# A minibinder interface on a bacterial CRISPR-associated protein

A phenylalanine projecting from a helix sits at the centre of this site, surrounded by hydrophobic side chains from a 64-residue minibinder. The target is a bacterial CRISPR-associated protein, or possibly one domain of it. All structures here are computer models, and effects on binding are predicted from them rather than measured.

Target sequence: MNLDWLEGFADPYLKTPFGQGVFLGGIILGMVAKYQVNNDDDIDSAPMFKQIMFGKMQRRDLLRHLSRVPELLRAYDIPYNFYVQQLARKAGDLLLQGSGEMGVDGNFVFSVAFLNASEYFWRIFGRPEEEKLEDEERGE

Starting binder: SEAVKQFKKEVREIKEKNKDLGKVARLLALFAEILALLKEYQKKVDEDTFQILFDIAVRNVQFN

Structure prediction before any mutation:
Amino acid sequence: MNLDWLEGFADPYLKTPFGQGVFLGGIILGMVAKYQVNNDDDIDSAPMFKQIMFGKMQRRDLLRHLSRVPELLRAYDIPYNFYVQQLARKAGDLLLQGSGEMGVDGNFVFSVAFLNASEYFWRIFGRPEEEKLEDEERGE
Amino acid sequence: SEAVKQFKKEVREIKEKNKDLGKVARLLALFAEILALLKEYQKKVDEDTFQILFDIAVRNVQFN
């Protein structure tokens, strides 16, 4: 699990443990949403997407969604269960290290992470076939 | 609605400015520049309009 690339963001919010936890939470929930829809379907149709009030999330909302991740992984038969759970434990540790608030910064961080989750996820764990991993989700 | 139109224009200008960067460098630039723009508009618009701008902003910070 490689999180060093987060240092490339100059944003002060992403330098804090809480801000990093928010970013990872976005990736986790974005991966859930990705597997709730098929192929090239719009992520907007995913139940996870519809449950999130982008721009208006509070800390308690994020933590509530994250606590349900193990159940969602089973319900939707989401692959890479081990990696997602590993990331969820790290996100939880970061979110609990200090006092933090979502606000505009946290919601922006979360939403960007959510909408680009697959790309960030594989930068963390390493893409087995760098060029084609997402394309192979065509059901092959 | 005039604010939304102007915001969209400014977001397009930011994306055009950074179009030739490598994938990661472009994402980092878009993240920083679009967030800064969003915060400037937060001072000028009501909450409902800001939510519209927020939705536009985050969809334009992508690897692609």

The binder's second and third helices converge on target Phe108, and its C-terminal loop runs past target Asn116 and Tyr120. Each mutant is made from the best design so far, called the parent, and compared with it. Changes are always in the binder and carry forward only when a mutant becomes the parent.

## Helix 2 and the C-terminal loop

The change p.Leu27Ile replaces a helix 2 leucine that rests against target Tyr120. The mutant is predicted to bind more tightly and becomes the parent. Ile27 only grazes that tyrosine, so the contacts do not explain the gain.

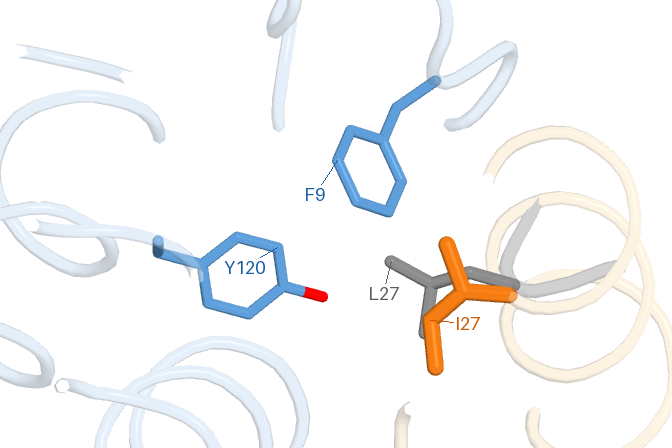
The p.Leu27Ile change, with the old side chain in gray, the new one in orange, and target Phe9 and Tyr120 in blue. Here and below, any dashes link polar atoms that lie close in one sampled model; the text counts only contacts that most of the models share.

In p.Ile34Phe/p.Val61Met, the helix 2 isoleucine originally touches target Phe108, while the loop valine meets target Val112 and makes a backbone hydrogen bond to target Asn116. The pair is predicted to impair binding severely. Those contacts survive and Met61 reaches Phe108, but binder Phe63 leaves target Arg123. The added bulk may crowd the interface, though neither change can be blamed alone.

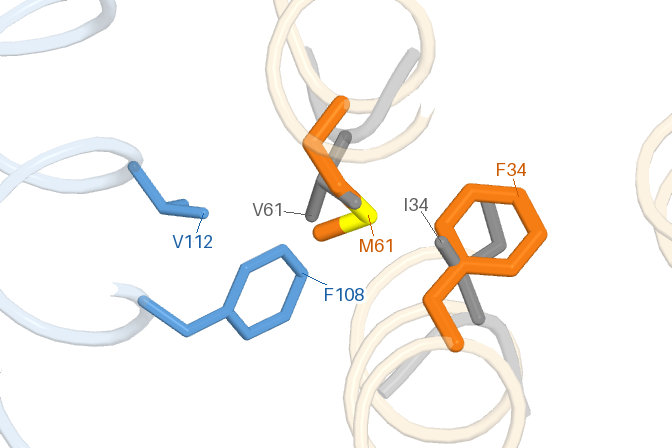
The p.Ile34Phe/p.Val61Met changes beside target Phe108 and Val112.

With p.Leu35Val, another helix 2 neighbour of target Phe108 is shortened. Predicted binding is much weaker. Val35 still touches the ring, but binder Ala32 moves against target Ala10 and Asp11, and binder Arg59 loses its salt bridge to target Asp44. A short, β-branched side chain may seat the helix differently from leucine.

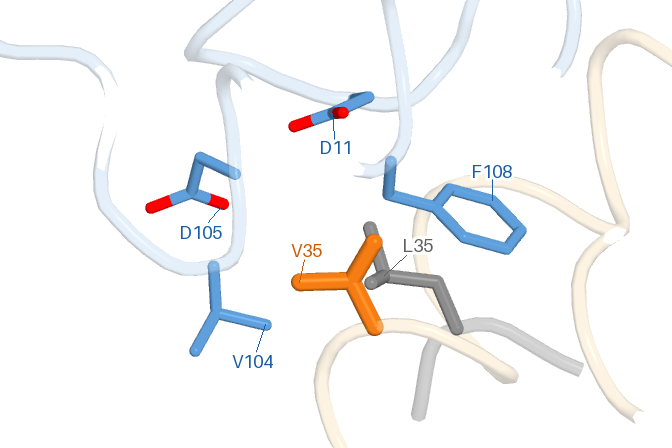
The p.Leu35Val change with target Asp11, Val104, Asp105 and Phe108.

Binder Leu28 lies over target Gly8 and Phe9, and p.Leu28Gln puts an amide there. This is predicted to improve binding, and the mutant becomes the parent. Gln28 keeps the same partners, which leaves the cause unclear. Possibly glutamine suits a partly exposed position, where its methylenes can pack while its tip stays hydrated.

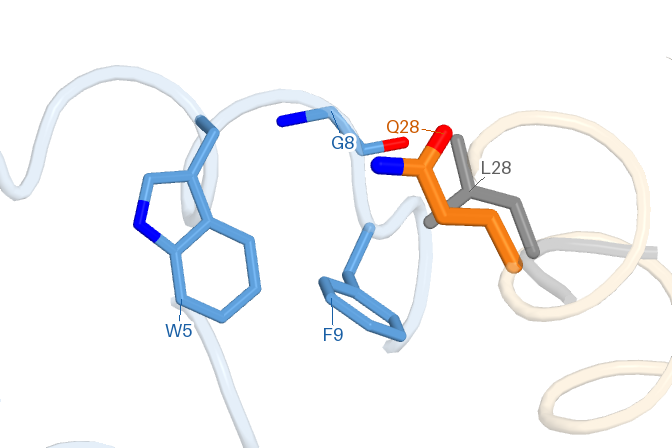
The p.Leu28Gln change near target Trp5, Gly8 and Phe9.

The change p.Ile27Phe enlarges a side chain that just brushes target Phe9 and Tyr120. The mutant is predicted to bind about as well as the parent, so Ile27 stays. The new ring lies against both residues and target Val112, suggesting that extra contact here does not by itself bring a benefit.

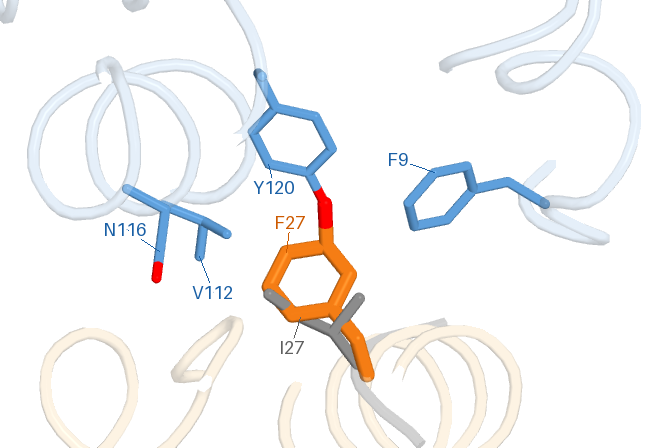
The p.Ile27Phe change among target Phe9, Val112, Asn116 and Tyr120.

The mutant p.Gln28Leu/p.Phe31His restores the leucine beside target Gly8 and Phe9 and replaces a ring nestled among target Phe9, Asp11, Leu14, Phe108, Val109 and Val112. Predicted binding is essentially unchanged, and neither change is kept. Leu28 touches the same residues as glutamine. His31 gives up Leu14 and the valines but forms a hydrogen bond to Asp11. That bond may offset the lost hydrophobic contact, although histidine is not tested alone in this parent.

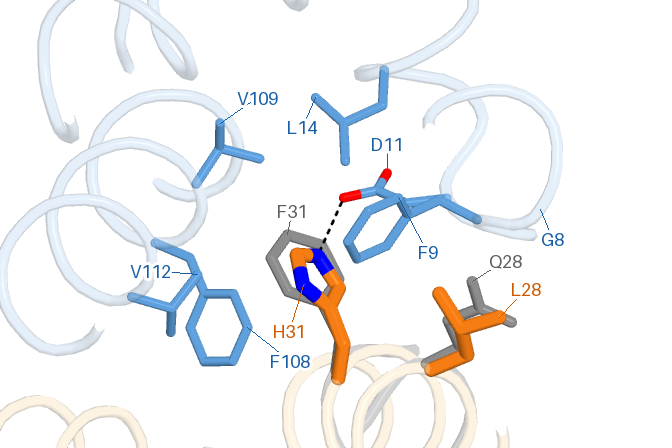
The p.Gln28Leu/p.Phe31His changes with target Gly8, Phe9, Asp11, Leu14, Phe108, Val109 and Val112.

## The two helices around target Phe108

On helix 3, p.Ala57Leu enlarges an alanine that only skims target Phe108. The mutant is predicted to bind far worse. Leu57 reaches the ring, but neighbouring binder Val58 loses target Phe108, Ser111 and Val112 and meets target Phe54. The leucine seems to make its contact by pushing the valine out of place.

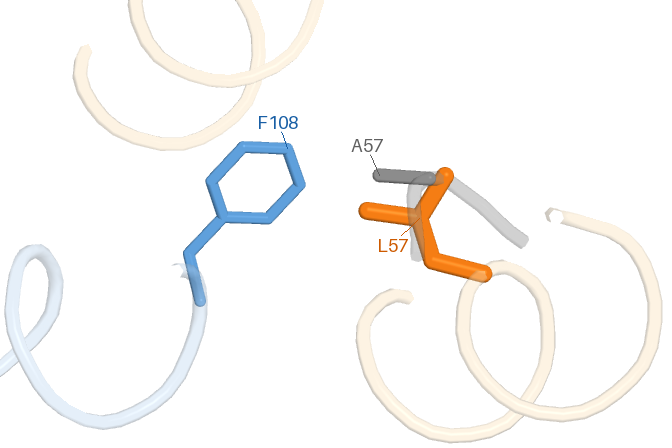
The p.Ala57Leu change next to target Phe108.

Binder Asp55, also on helix 3, makes only glancing contact with target Phe54, and p.Asp55Met swaps its charge for a flexible hydrophobic chain. There is little predicted effect on binding, and the parent stands. Met55 does settle against that phenylalanine, but the contact may be too peripheral to matter.

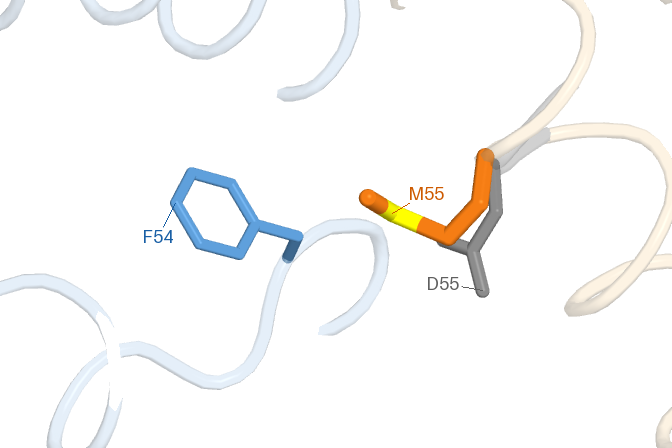
The p.Asp55Met change next to target Phe54.

The pair p.Gln42Phe/p.Arg59Tyr alters a helix 2 glutamine just within reach of target Val104 and the helix 3 arginine that pairs with target Asp44. Binding is predicted to be much weaker. Phe42 engages Val104, but Tyr59 finds no stable partner and binder Ile34 loses target Phe108. Removal of the salt bridge is a plausible cause, though its effect cannot be separated from that of Phe42.

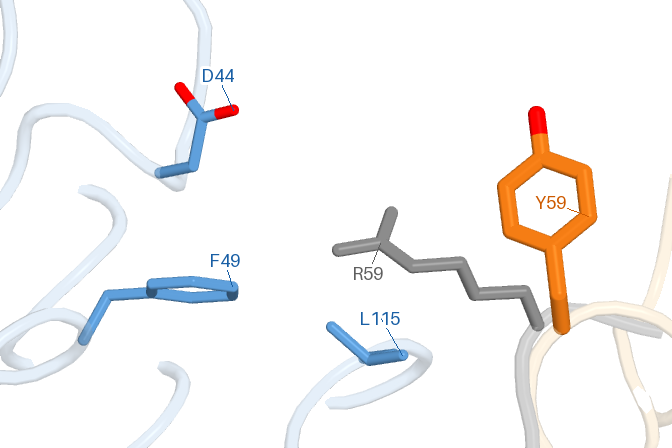
The p.Arg59Tyr change with target Asp44, Phe49 and Leu115.

The change p.Ala57Pro returns to the alanine at the edge of target Phe108. It is predicted to impair binding greatly. Pro57 contacts the ring while binder Val58 and Val61 lose it, and Val58 also leaves target Val112. Proline lacks the amide hydrogen needed within a helix, so it may distort the backbone as well as displace its neighbours.

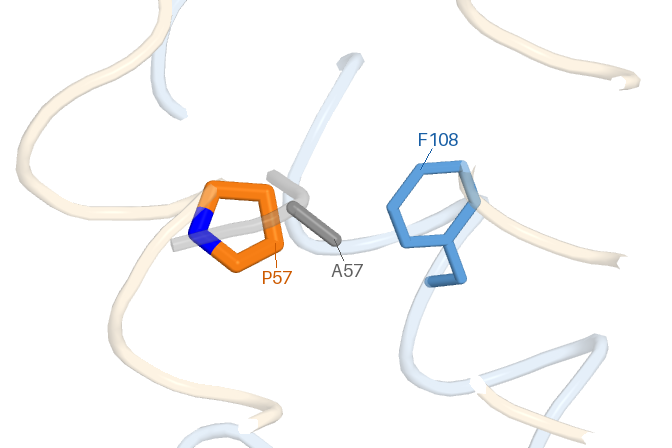
The p.Ala57Pro change beside target Phe108.

In p.Phe54Glu, a carboxylate replaces the binder's helix 3 ring that spans target Phe54, Gly55, Asn107, Phe108 and Ser111. This mutant is predicted to bind more weakly. Glu54 retains only faint contact with Gly55, and binder Gln51 loses its hydrogen bond to the backbone of target Phe54. Glutamate is costly to bury and probably cannot cover this surface as a flat ring does.

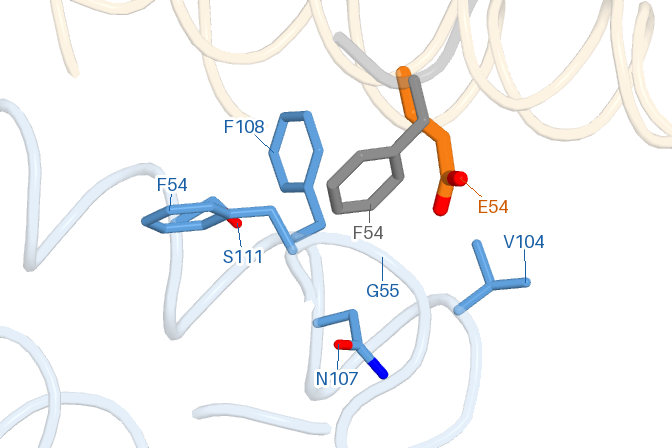
The p.Phe54Glu change with target Phe54, Gly55, Val104, Asn107, Phe108 and Ser111.

Back on helix 2, p.Leu35His puts a polar ring where leucine meets target Phe108. The prediction is for worse binding. His35 keeps that contact and forms hydrogen bonds to target Asp11 and Asp105, but binder Leu38 comes off Phe108. The new bonds may not repay the cost of shedding water and disturbing the packing. Together with the valine mutant, this suggests that leucine's shape matters here.

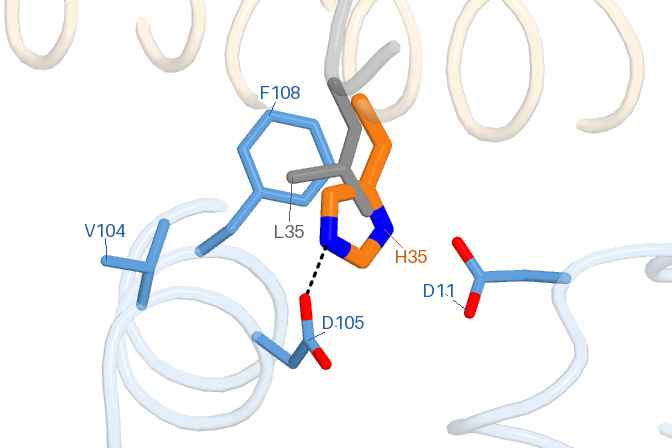
The p.Leu35His change among target Asp11, Val104, Asp105 and Phe108.

## The rim near target Asn116 and Arg123, and the face of helix 3

The change p.Gln62Asn shortens a loop residue in light contact with target Asn116. Predicted binding stays about level, and the change is not carried forward. Asn62 remains just as marginal, while binder Phe63 loses its backbone hydrogen bond to Asn116, which suggests that this bond is dispensable.

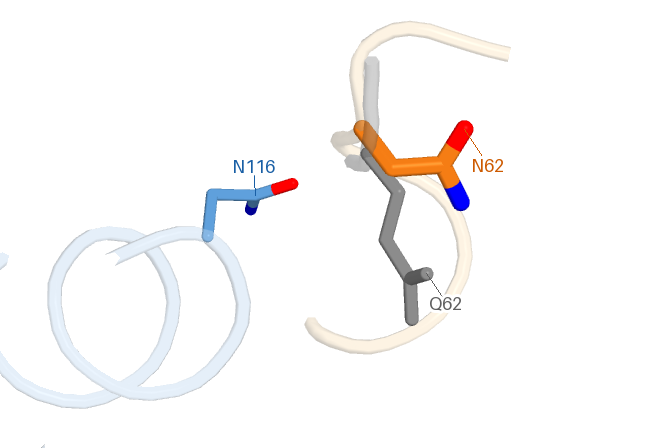
The p.Gln62Asn change near target Asn116.

With p.Ala57Met, a long, unbranched side chain replaces the alanine bordering target Phe108. The mutant is predicted to bind much more weakly. Met57 gains contact with the ring, but binder Val58 loses it, and binder Phe54 and Val58 both separate from target Ser111. Even a flexible chain appears too large to leave helix 3 seated as before.

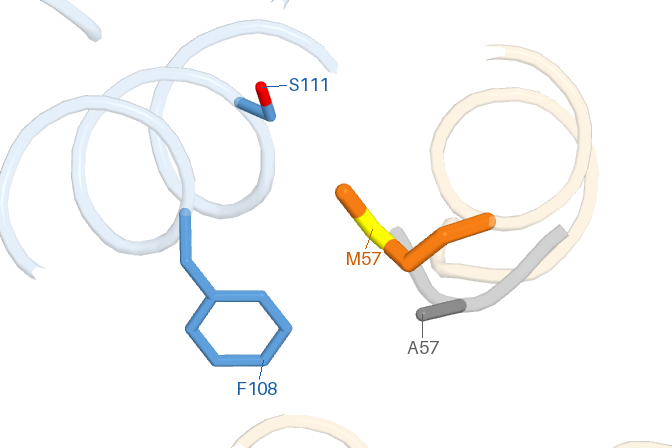
The p.Ala57Met change with target Phe108 and Ser111.

The mutant p.Val24Glu/p.Gln62Thr alters a helix 2 valine that scarcely reaches target Arg123 and the loop glutamine that grazes target Asn116. It is predicted to bind better and becomes the parent. Glu24 lies along Arg123 and forms a salt bridge with it, whereas Thr62 still makes little contact with Asn116. The new charge pair is the likelier explanation, but neither change is tested separately.

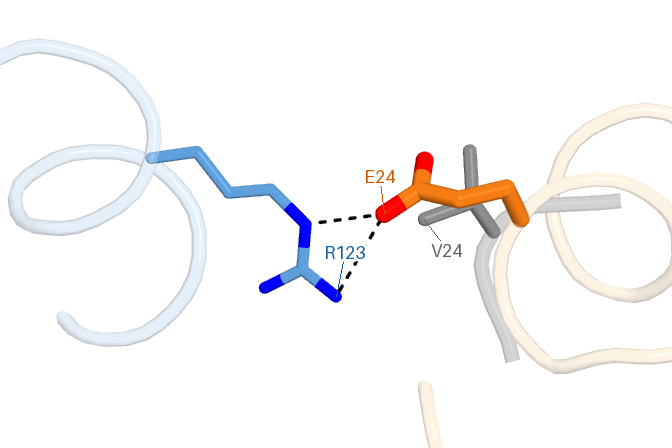
The p.Val24Glu change beside target Arg123.

On helix 3, p.Phe50Tyr/p.Val58Ser introduces hydroxyls at the ring touching target Val104 and at the valine set among target Phe108, Ser111, Val112 and Leu115. The mutant is predicted to bind much like the parent, which is retained. Tyr50 loosens from Val104, Ser58 keeps only Phe108, and binder Ala57 closes on that ring. The contacts do not explain why these losses cost so little.

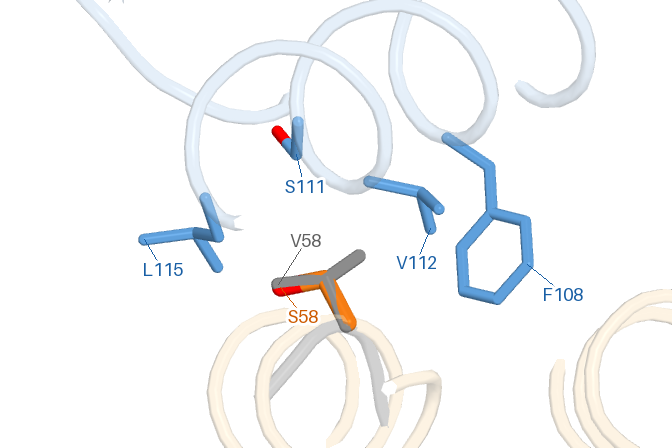
The p.Val58Ser change with target Phe108, Ser111, Val112 and Leu115.

The pair p.Phe54Leu/p.Ala57Lys replaces the binder ring lying between target Phe54, Gly55, Asn107, Phe108 and Ser111, along with the alanine that skirts Phe108. Far worse binding is predicted. The binder cannot be placed reliably on the target, so no new contacts can be described. A long, charged residue at position 57 may crowd the interface as the other replacements seem to, and losing the aromatic ring may also contribute.

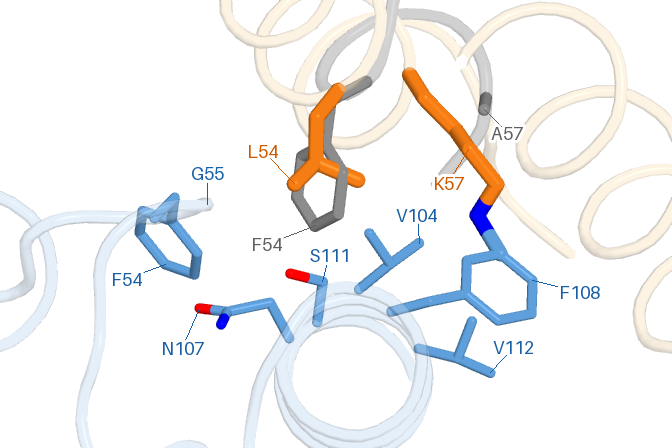
The p.Phe54Leu/p.Ala57Lys changes with target Phe54, Gly55, Val104, Asn107, Phe108, Ser111 and Val112.

## The whole interface

The best design carries p.Val24Glu/p.Leu27Ile/p.Leu28Gln/p.Gln62Thr. It is predicted to bind far more tightly than the starting binder, and its interface is modelled with confidence.

Final binder: SEAVKQFKKEVREIKEKNKDLGKEARIQALFAEILALLKEYQKKVDEDTFQILFDIAVRNVTFN

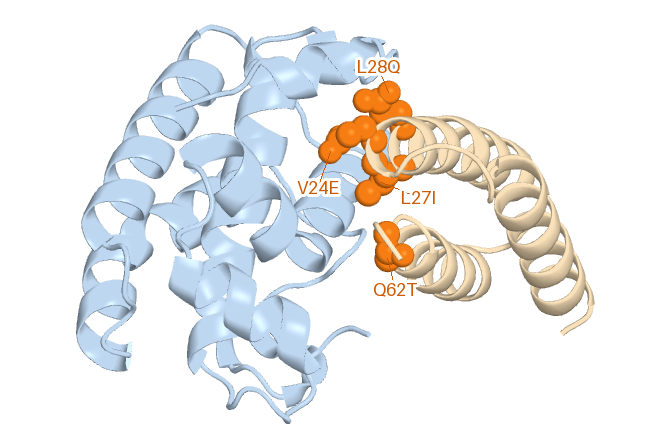
The final complex, with the target in pale blue, the binder in pale orange, and side chains that differ from the start as orange spheres.

The predictions favor keeping the hydrophobic cluster around target Phe108, formed by binder Phe31, Ile34, Leu35, Leu38, Phe54, Val58 and Val61. The clearest preferences are for leucine at 35, phenylalanine over glutamate at 54, and a small alanine at nearby 57. Binder positions 31 and 58 appear more forgiving, accepting histidine and serine respectively in double mutants.

At the binder's edges, the predictions favor isoleucine over leucine at 27, polar glutamine at 28 and, probably, an acid at 24 facing target Arg123. The best design also retains salt bridges from binder Lys39 to target Asp105 and from binder Arg59 to target Asp44.

They disfavor bulk or proline at binder position 57, valine or histidine at 35, enlarging 34 and 61 together, and placing aromatics at both 42 and 59. A new contact with target Phe108 is expected to be a poor trade when it lifts neighbouring side chains off the target.